Designing a nanobody against an XRE family regulator from Actinoplanes

The chosen site on this target, a DNA-binding XRE family transcriptional regulator from Actinoplanes, posed a problem of mixed chemistry. Its helices and loops place leucines, which favor burial, close to acidic and basic side chains, which are costly to strip of water. A binder has to cover the greasy surface while leaving nearby polar groups either solvated or paired. All structures here were predictions, and the binding outcomes were computed from them rather than measured.

Target sequence: MTDTAPPHRQVTGDVDGQLIRKLRVEQGFTAATLARKAKPASLQHICDIERGRRKPSPVLLSRIAKALNTTSADLMRTPEAAGVNR

Starting nanobody sequence: QVQLVESGGGLVQAGGSLRLSCAVSGRTFSILNMGWFRQAPGKEREFVATIIVSFNLALYADSVKGRFTISRDTAKNMVFLQMNSLKIEDTALYYCAVRLANSRIGMYQPEAYAYWGQGTQVTVSS

Residues are numbered sequentially along each chain, without an antibody numbering scheme. In the starting model, the binder's CDR2 loop laid F55 against target L23, E26 and Q27, with L57 on target L23 and L59 on target L19. In CDR3, R99 formed a salt bridge with target D74, and M107 rested on target L19 and D74 while hydrogen bonding to D74 through its backbone. Binder Y108 and Q109 reached toward target D16, R77 and P79. Every mutation below was made in the binder, and each mutant was built on and compared with the current lead, initially this starting design.

The first mutant, G106F in CDR3, had weaker predicted binding. The glycine had only grazed target A73 and D74, and with phenylalanine in its place the complex could not be modelled reliably. Glycine takes up little room and permits unusual backbone angles, and either property may have mattered here.

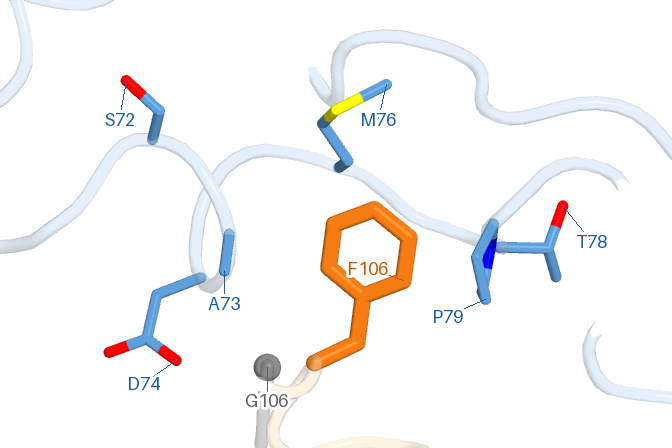
G106F overlaid on the earlier pose near target A73 and D74, with the old side chain gray, the new one orange and target residues blue. Throughout, dashed lines are the polar contacts of just the one model drawn; the text counts only contacts that most of the models share.

G106R weakened predicted binding too. Arginine might in principle have paired with the nearby target D74, but no dependable binding arrangement emerged. A complementary charge is of little use if the side chain carrying it cannot be accommodated.

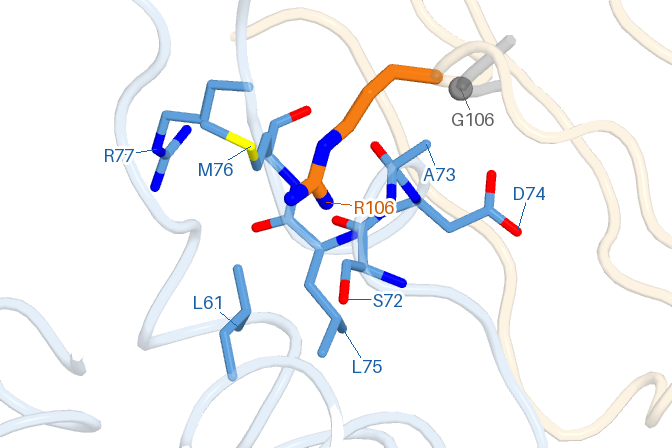
G106R overlaid on the earlier pose, with target A73, D74 and R77.

Combining F55M and L59Y in CDR2 with R104M in CDR3 gave weaker predicted binding. The mutant lost the ring that covered target L23, enlarged the residue over target L19, and removed a charge lying at the fringe of target A73. Its placement on the target was uncertain, and the three effects could not be separated.

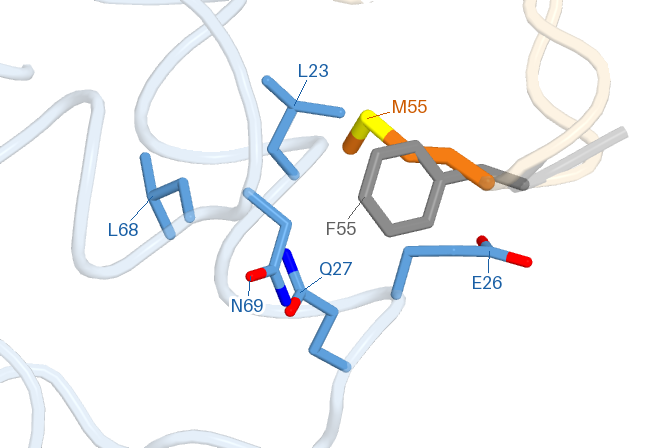
F55M overlaid on the earlier pose, with target L23, E26 and Q27.

With G106Q, predicted binding was weaker, again without a trustworthy model of the complex. Aromatic, charged and neutral polar side chains had now fared alike beside target A73 and D74, which suggested that the trouble lay in replacing glycine at all.

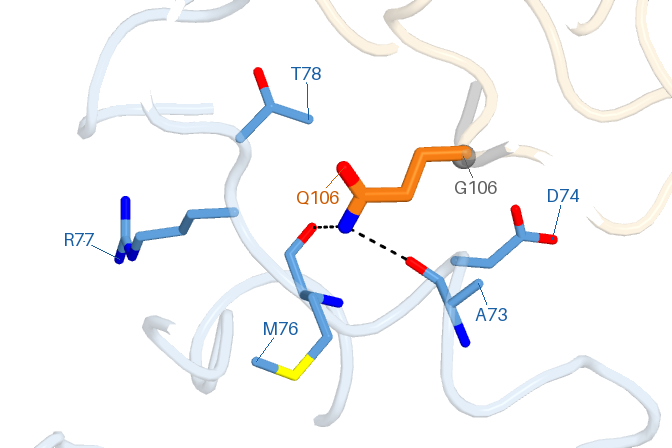
G106Q with target A73, D74 and M76.

Y108L in CDR3 lowered predicted binding. The tyrosine had hydrogen bonded to target D16 and leaned against target R77. Leucine offered neither a hydroxyl nor a flat ring, and because the mutant's position was unresolved, it was unclear which loss mattered.

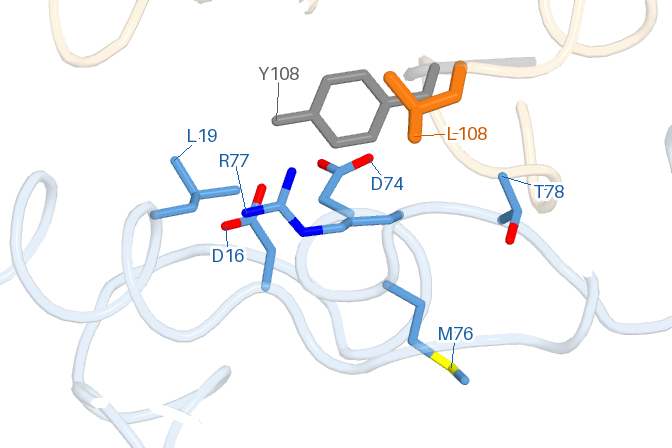
Y108L overlaid on the earlier pose, with target D16 and R77.

F55Y left predicted binding essentially unchanged. The ring still lay against target L23, E26 and Q27, and tyrosine added hydrogen bonds to target Q27 and the backbone of L68. These may only have repaid the cost of taking the hydroxyl out of water. The starting design remained the current lead.

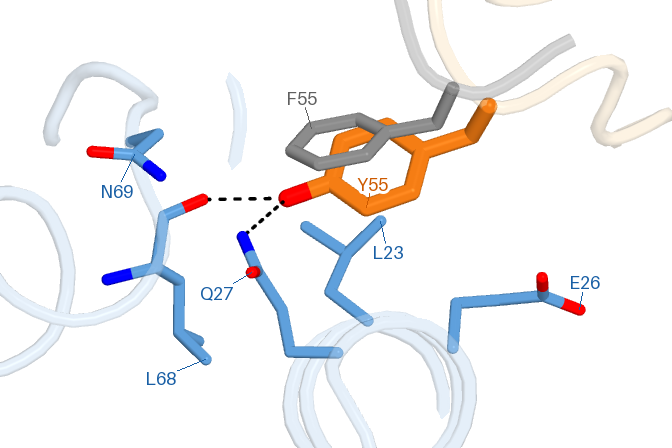
F55Y with target L23, E26, Q27 and L68.

The mutant carrying L59E, G106V and Q109P was predicted to bind more weakly. It put an acid where leucine had covered target L19, replaced the glycine, and removed a glutamine that had hydrogen bonded to the backbone of target R77 and rested on P79. Any of these could explain why no reliable complex was found.

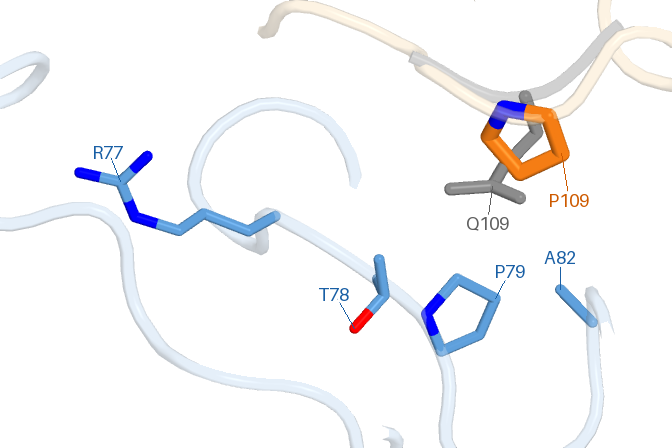
Q109P overlaid on the earlier pose, with target R77 and P79.

For F55R, G106Y and Y108L together, predicted binding was weaker. The model gave no firm replacement for the old contacts around target L23, D74 and R77. Since Y108L and other substitutions of G106 had each been harmful alone, this result said little about arginine at position 55.

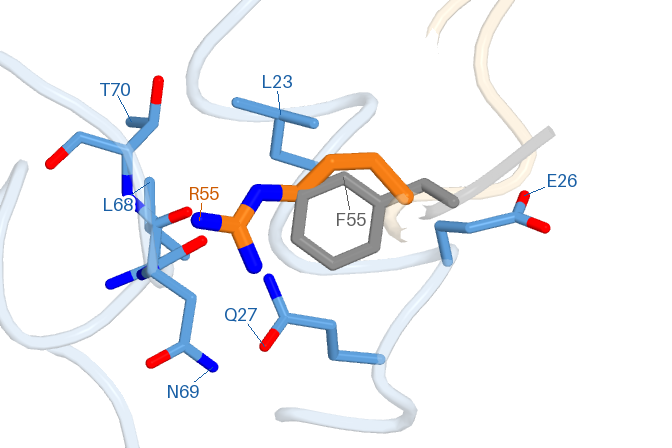
F55R overlaid on the earlier pose, with target L23, E26 and L68.

E111W in CDR3 led to weaker predicted binding and left the docking uncertain. The glutamate had no consistent contact with the target, so the contacts did not explain the result. An effect on the shape of the loop was one possibility.

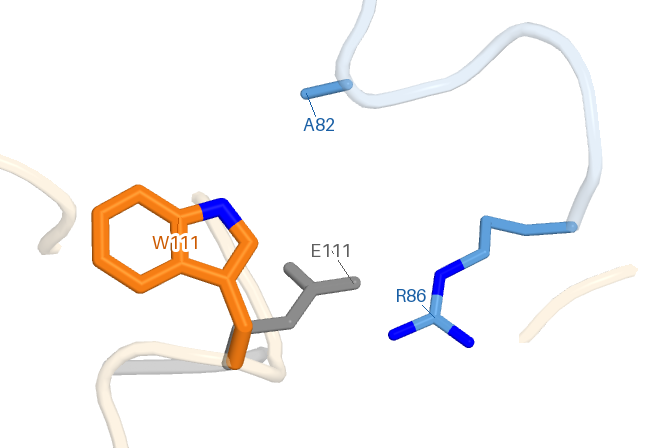
E111W overlaid on the earlier pose, with target A82 and R86.

Predicted binding fell with Y108V. Valine is shorter still than leucine and could hardly have matched the tyrosine's reach to target D16 and R77, although the model was too uncertain to show where it sat. Neither aliphatic replacement had stood in for the aromatic residue.

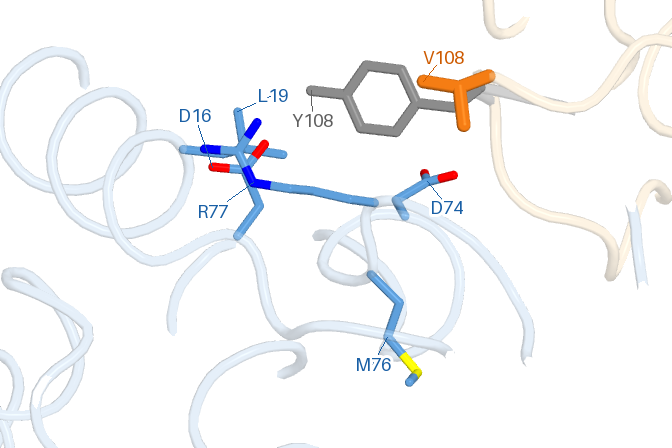
Y108V overlaid on the earlier pose, with target D16, L19 and R77.

F55G, L59Q and Q109I in combination weakened predicted binding. Together they stripped away the side chain over target L23, made the contact with target L19 polar, and removed the amide near the backbone of target R77. No credible arrangement was predicted, and no single mutation could be blamed.

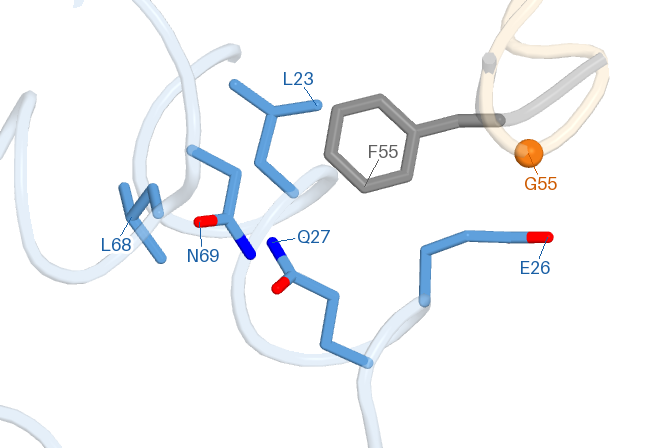
F55G overlaid on the earlier pose, with target L23, E26 and Q27.

The charge reversal R99D in CDR3 produced weaker predicted binding. Arginine had formed a salt bridge with target D74, whereas aspartate would bring a shorter, like-charged side chain to that spot. The mutant could not be placed with confidence, consistent with the salt bridge helping to anchor the loop.

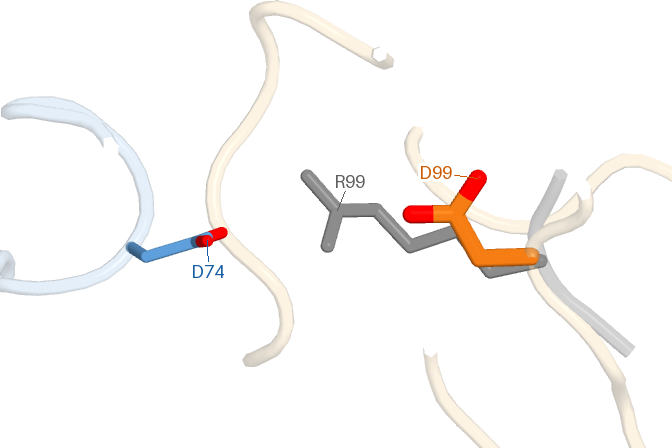
R99D with target D74.

F55R on its own gave stronger predicted binding. Arginine kept the contact with target L23, formed a salt bridge with target E26, and hydrogen bonded to the backbone of target L68 and N69. Its hydrocarbon stem could apparently do some of the ring's work while its charged tip satisfied the surrounding oxygens, offering a charge pairing that tyrosine could not. The earlier triple mutant had evidently masked this benefit. F55R was carried forward in the current lead.

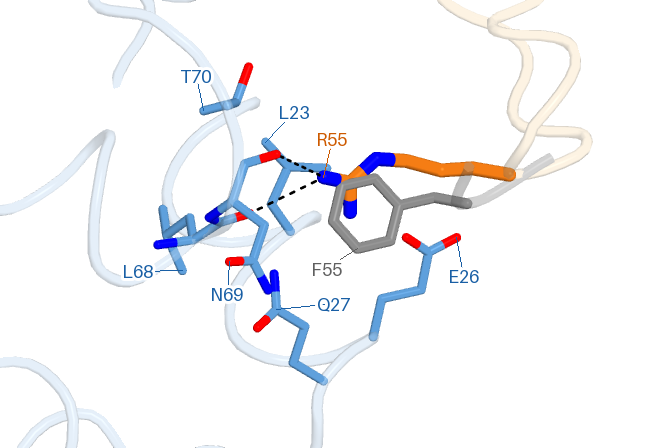
F55R with target L23, E26, L68 and N69.

L59I strengthened predicted binding. Leucine had touched target L19, while isoleucine reached both L19 and K22, and binder M107 recovered its own contact with L19. The two isomers differ only in where they branch, so the gain probably came from a better fit to the leucine and the hydrocarbon part of the lysine. This mutant became the current lead.

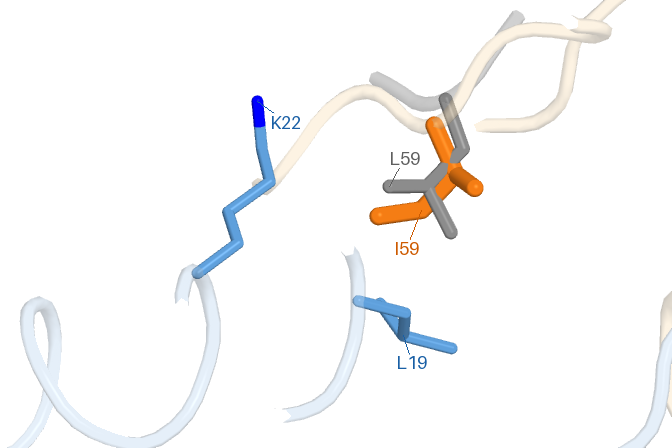
L59I with target L19 and K22.

Pairing L32K in CDR1 with I59V made predicted binding stronger. Binder position 32, previously without a lasting contact, now brushed target D74. The smaller valine drew back from target K22 and only skimmed D16 and L19. Elsewhere, binder R55 lay more closely against target E26, while M107 lost its contact with L19. Attraction between the new lysine and D74 may have helped, but such light contacts did not clearly explain the gain, and neither mutation was tested alone. Both entered the current lead.

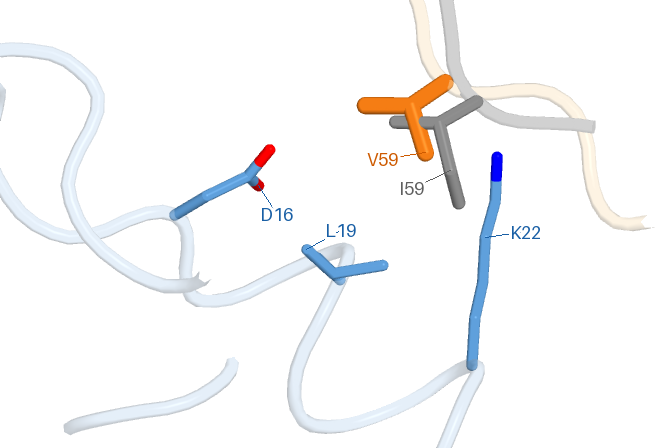
I59V with target D16, L19 and K22.

With L57M, I105H and Y108F, predicted binding was stronger. Methionine extended the contact at position 57 from target L23 to K22 and E26 as well. Position 105 exchanged a faint touch on target D74 for one on A73. Phenylalanine gave up the hydrogen bond and other contact with target D16, stayed against M76 and R77, and gained L19. The backbone of binder Y60 also found a hydrogen bond to target R77, while R55 lost its closer fit against E26. The hydroxyl at 108 was therefore dispensable in this setting, suggesting that leucine and valine had mainly lacked the ring. Credit could not be divided among the three mutations, and all were kept in the current lead.

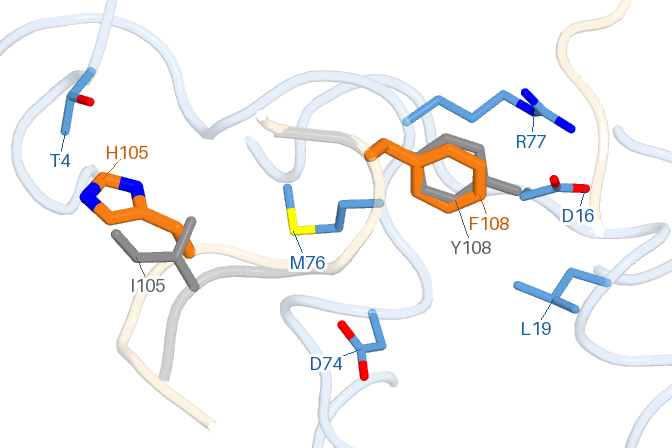
Y108F and I105H, with the old binder overlaid on the new pose, and target D16, L19, M76 and R77.

R55I with E111V made predicted binding far weaker. Isoleucine touched target E26 but gave up the salt bridge, the contact with L23 and the hydrogen bonds to the backbone of L68 and N69. Position 111 still had no stable contact. Binder K32 gained a salt bridge with target D74, and M107 shifted its side-chain contact from D74 to L19, but these did not compensate. Losing the arginine was the likelier cause, although E111W had shown that position 111 could matter too. Neither mutation was kept.

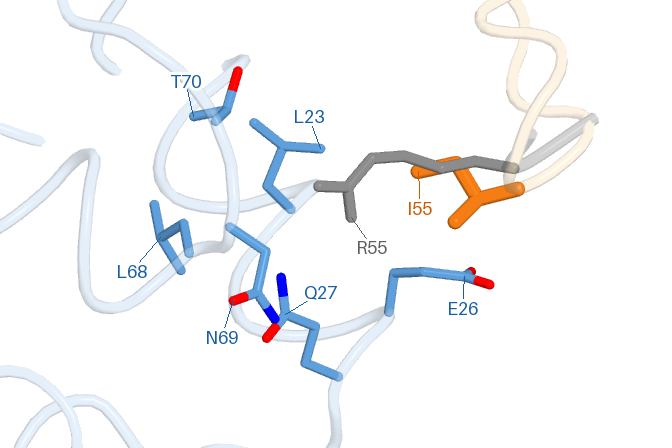
R55I with target L23, E26, L68 and N69.

The best design overall was thus the lead carrying L32K, F55R, L57M, L59V, I105H and Y108F. Its predicted binding was far stronger than that of the starting nanobody, and its interface was modelled with confidence.

Final nanobody sequence: QVQLVESGGGLVQAGGSLRLSCAVSGRTFSIKNMGWFRQAPGKEREFVATIIVSRNMAVYADSVKGRFTISRDTAKNMVFLQMNSLKIEDTALYYCAVRLANSRHGMFQPEAYAYWGQGTQVTVSS

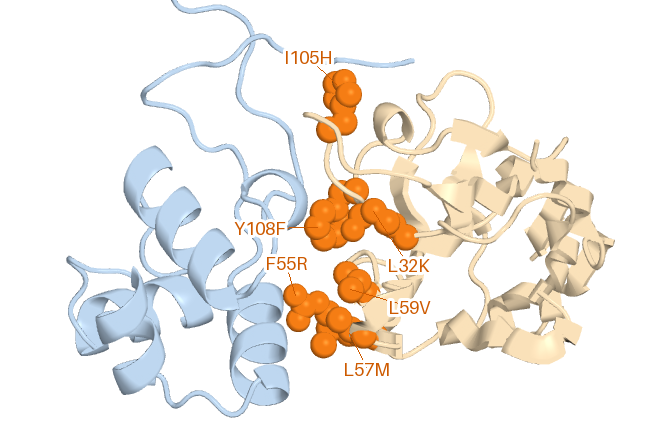
The final complex, with the target pale blue, the binder pale orange and side chains that differ from the start shown as orange spheres.

In this model, the backbone of binder A58 hydrogen bonded to target K22, and the framework contributed as well. Binder D62 formed a salt bridge with target R77 alongside the backbone bond from Y60, while K65 hydrogen bonded to target Q18 but sat near the like charge of R77. None of these binder positions was mutated.

Along the target's helical face, the predictions favor arginine at binder position 55, covering L23 and pairing with E26 and the L68 and N69 backbone. They favor a nonpolar residue such as methionine at 57, across target K22, L23 and E26, and a compact branched one, isoleucine or valine, at 59 near target L19. In CDR3 they favor arginine at 99 opposite target D74, with M107 beside that acid, an aromatic ring at 108 against target L19, M76 and R77, and glutamine at 109 by target R77 and P79. The support for methionine at 57, valine at 59, phenylalanine at 108 and glutamine at 109 came from combined mutations, and M107 was never varied. The predictions disfavor replacing G106, putting an acid at 99, swapping the ring at 108 for an aliphatic side chain, placing tryptophan at 111 and, less certainly, trading R55 for a purely greasy residue.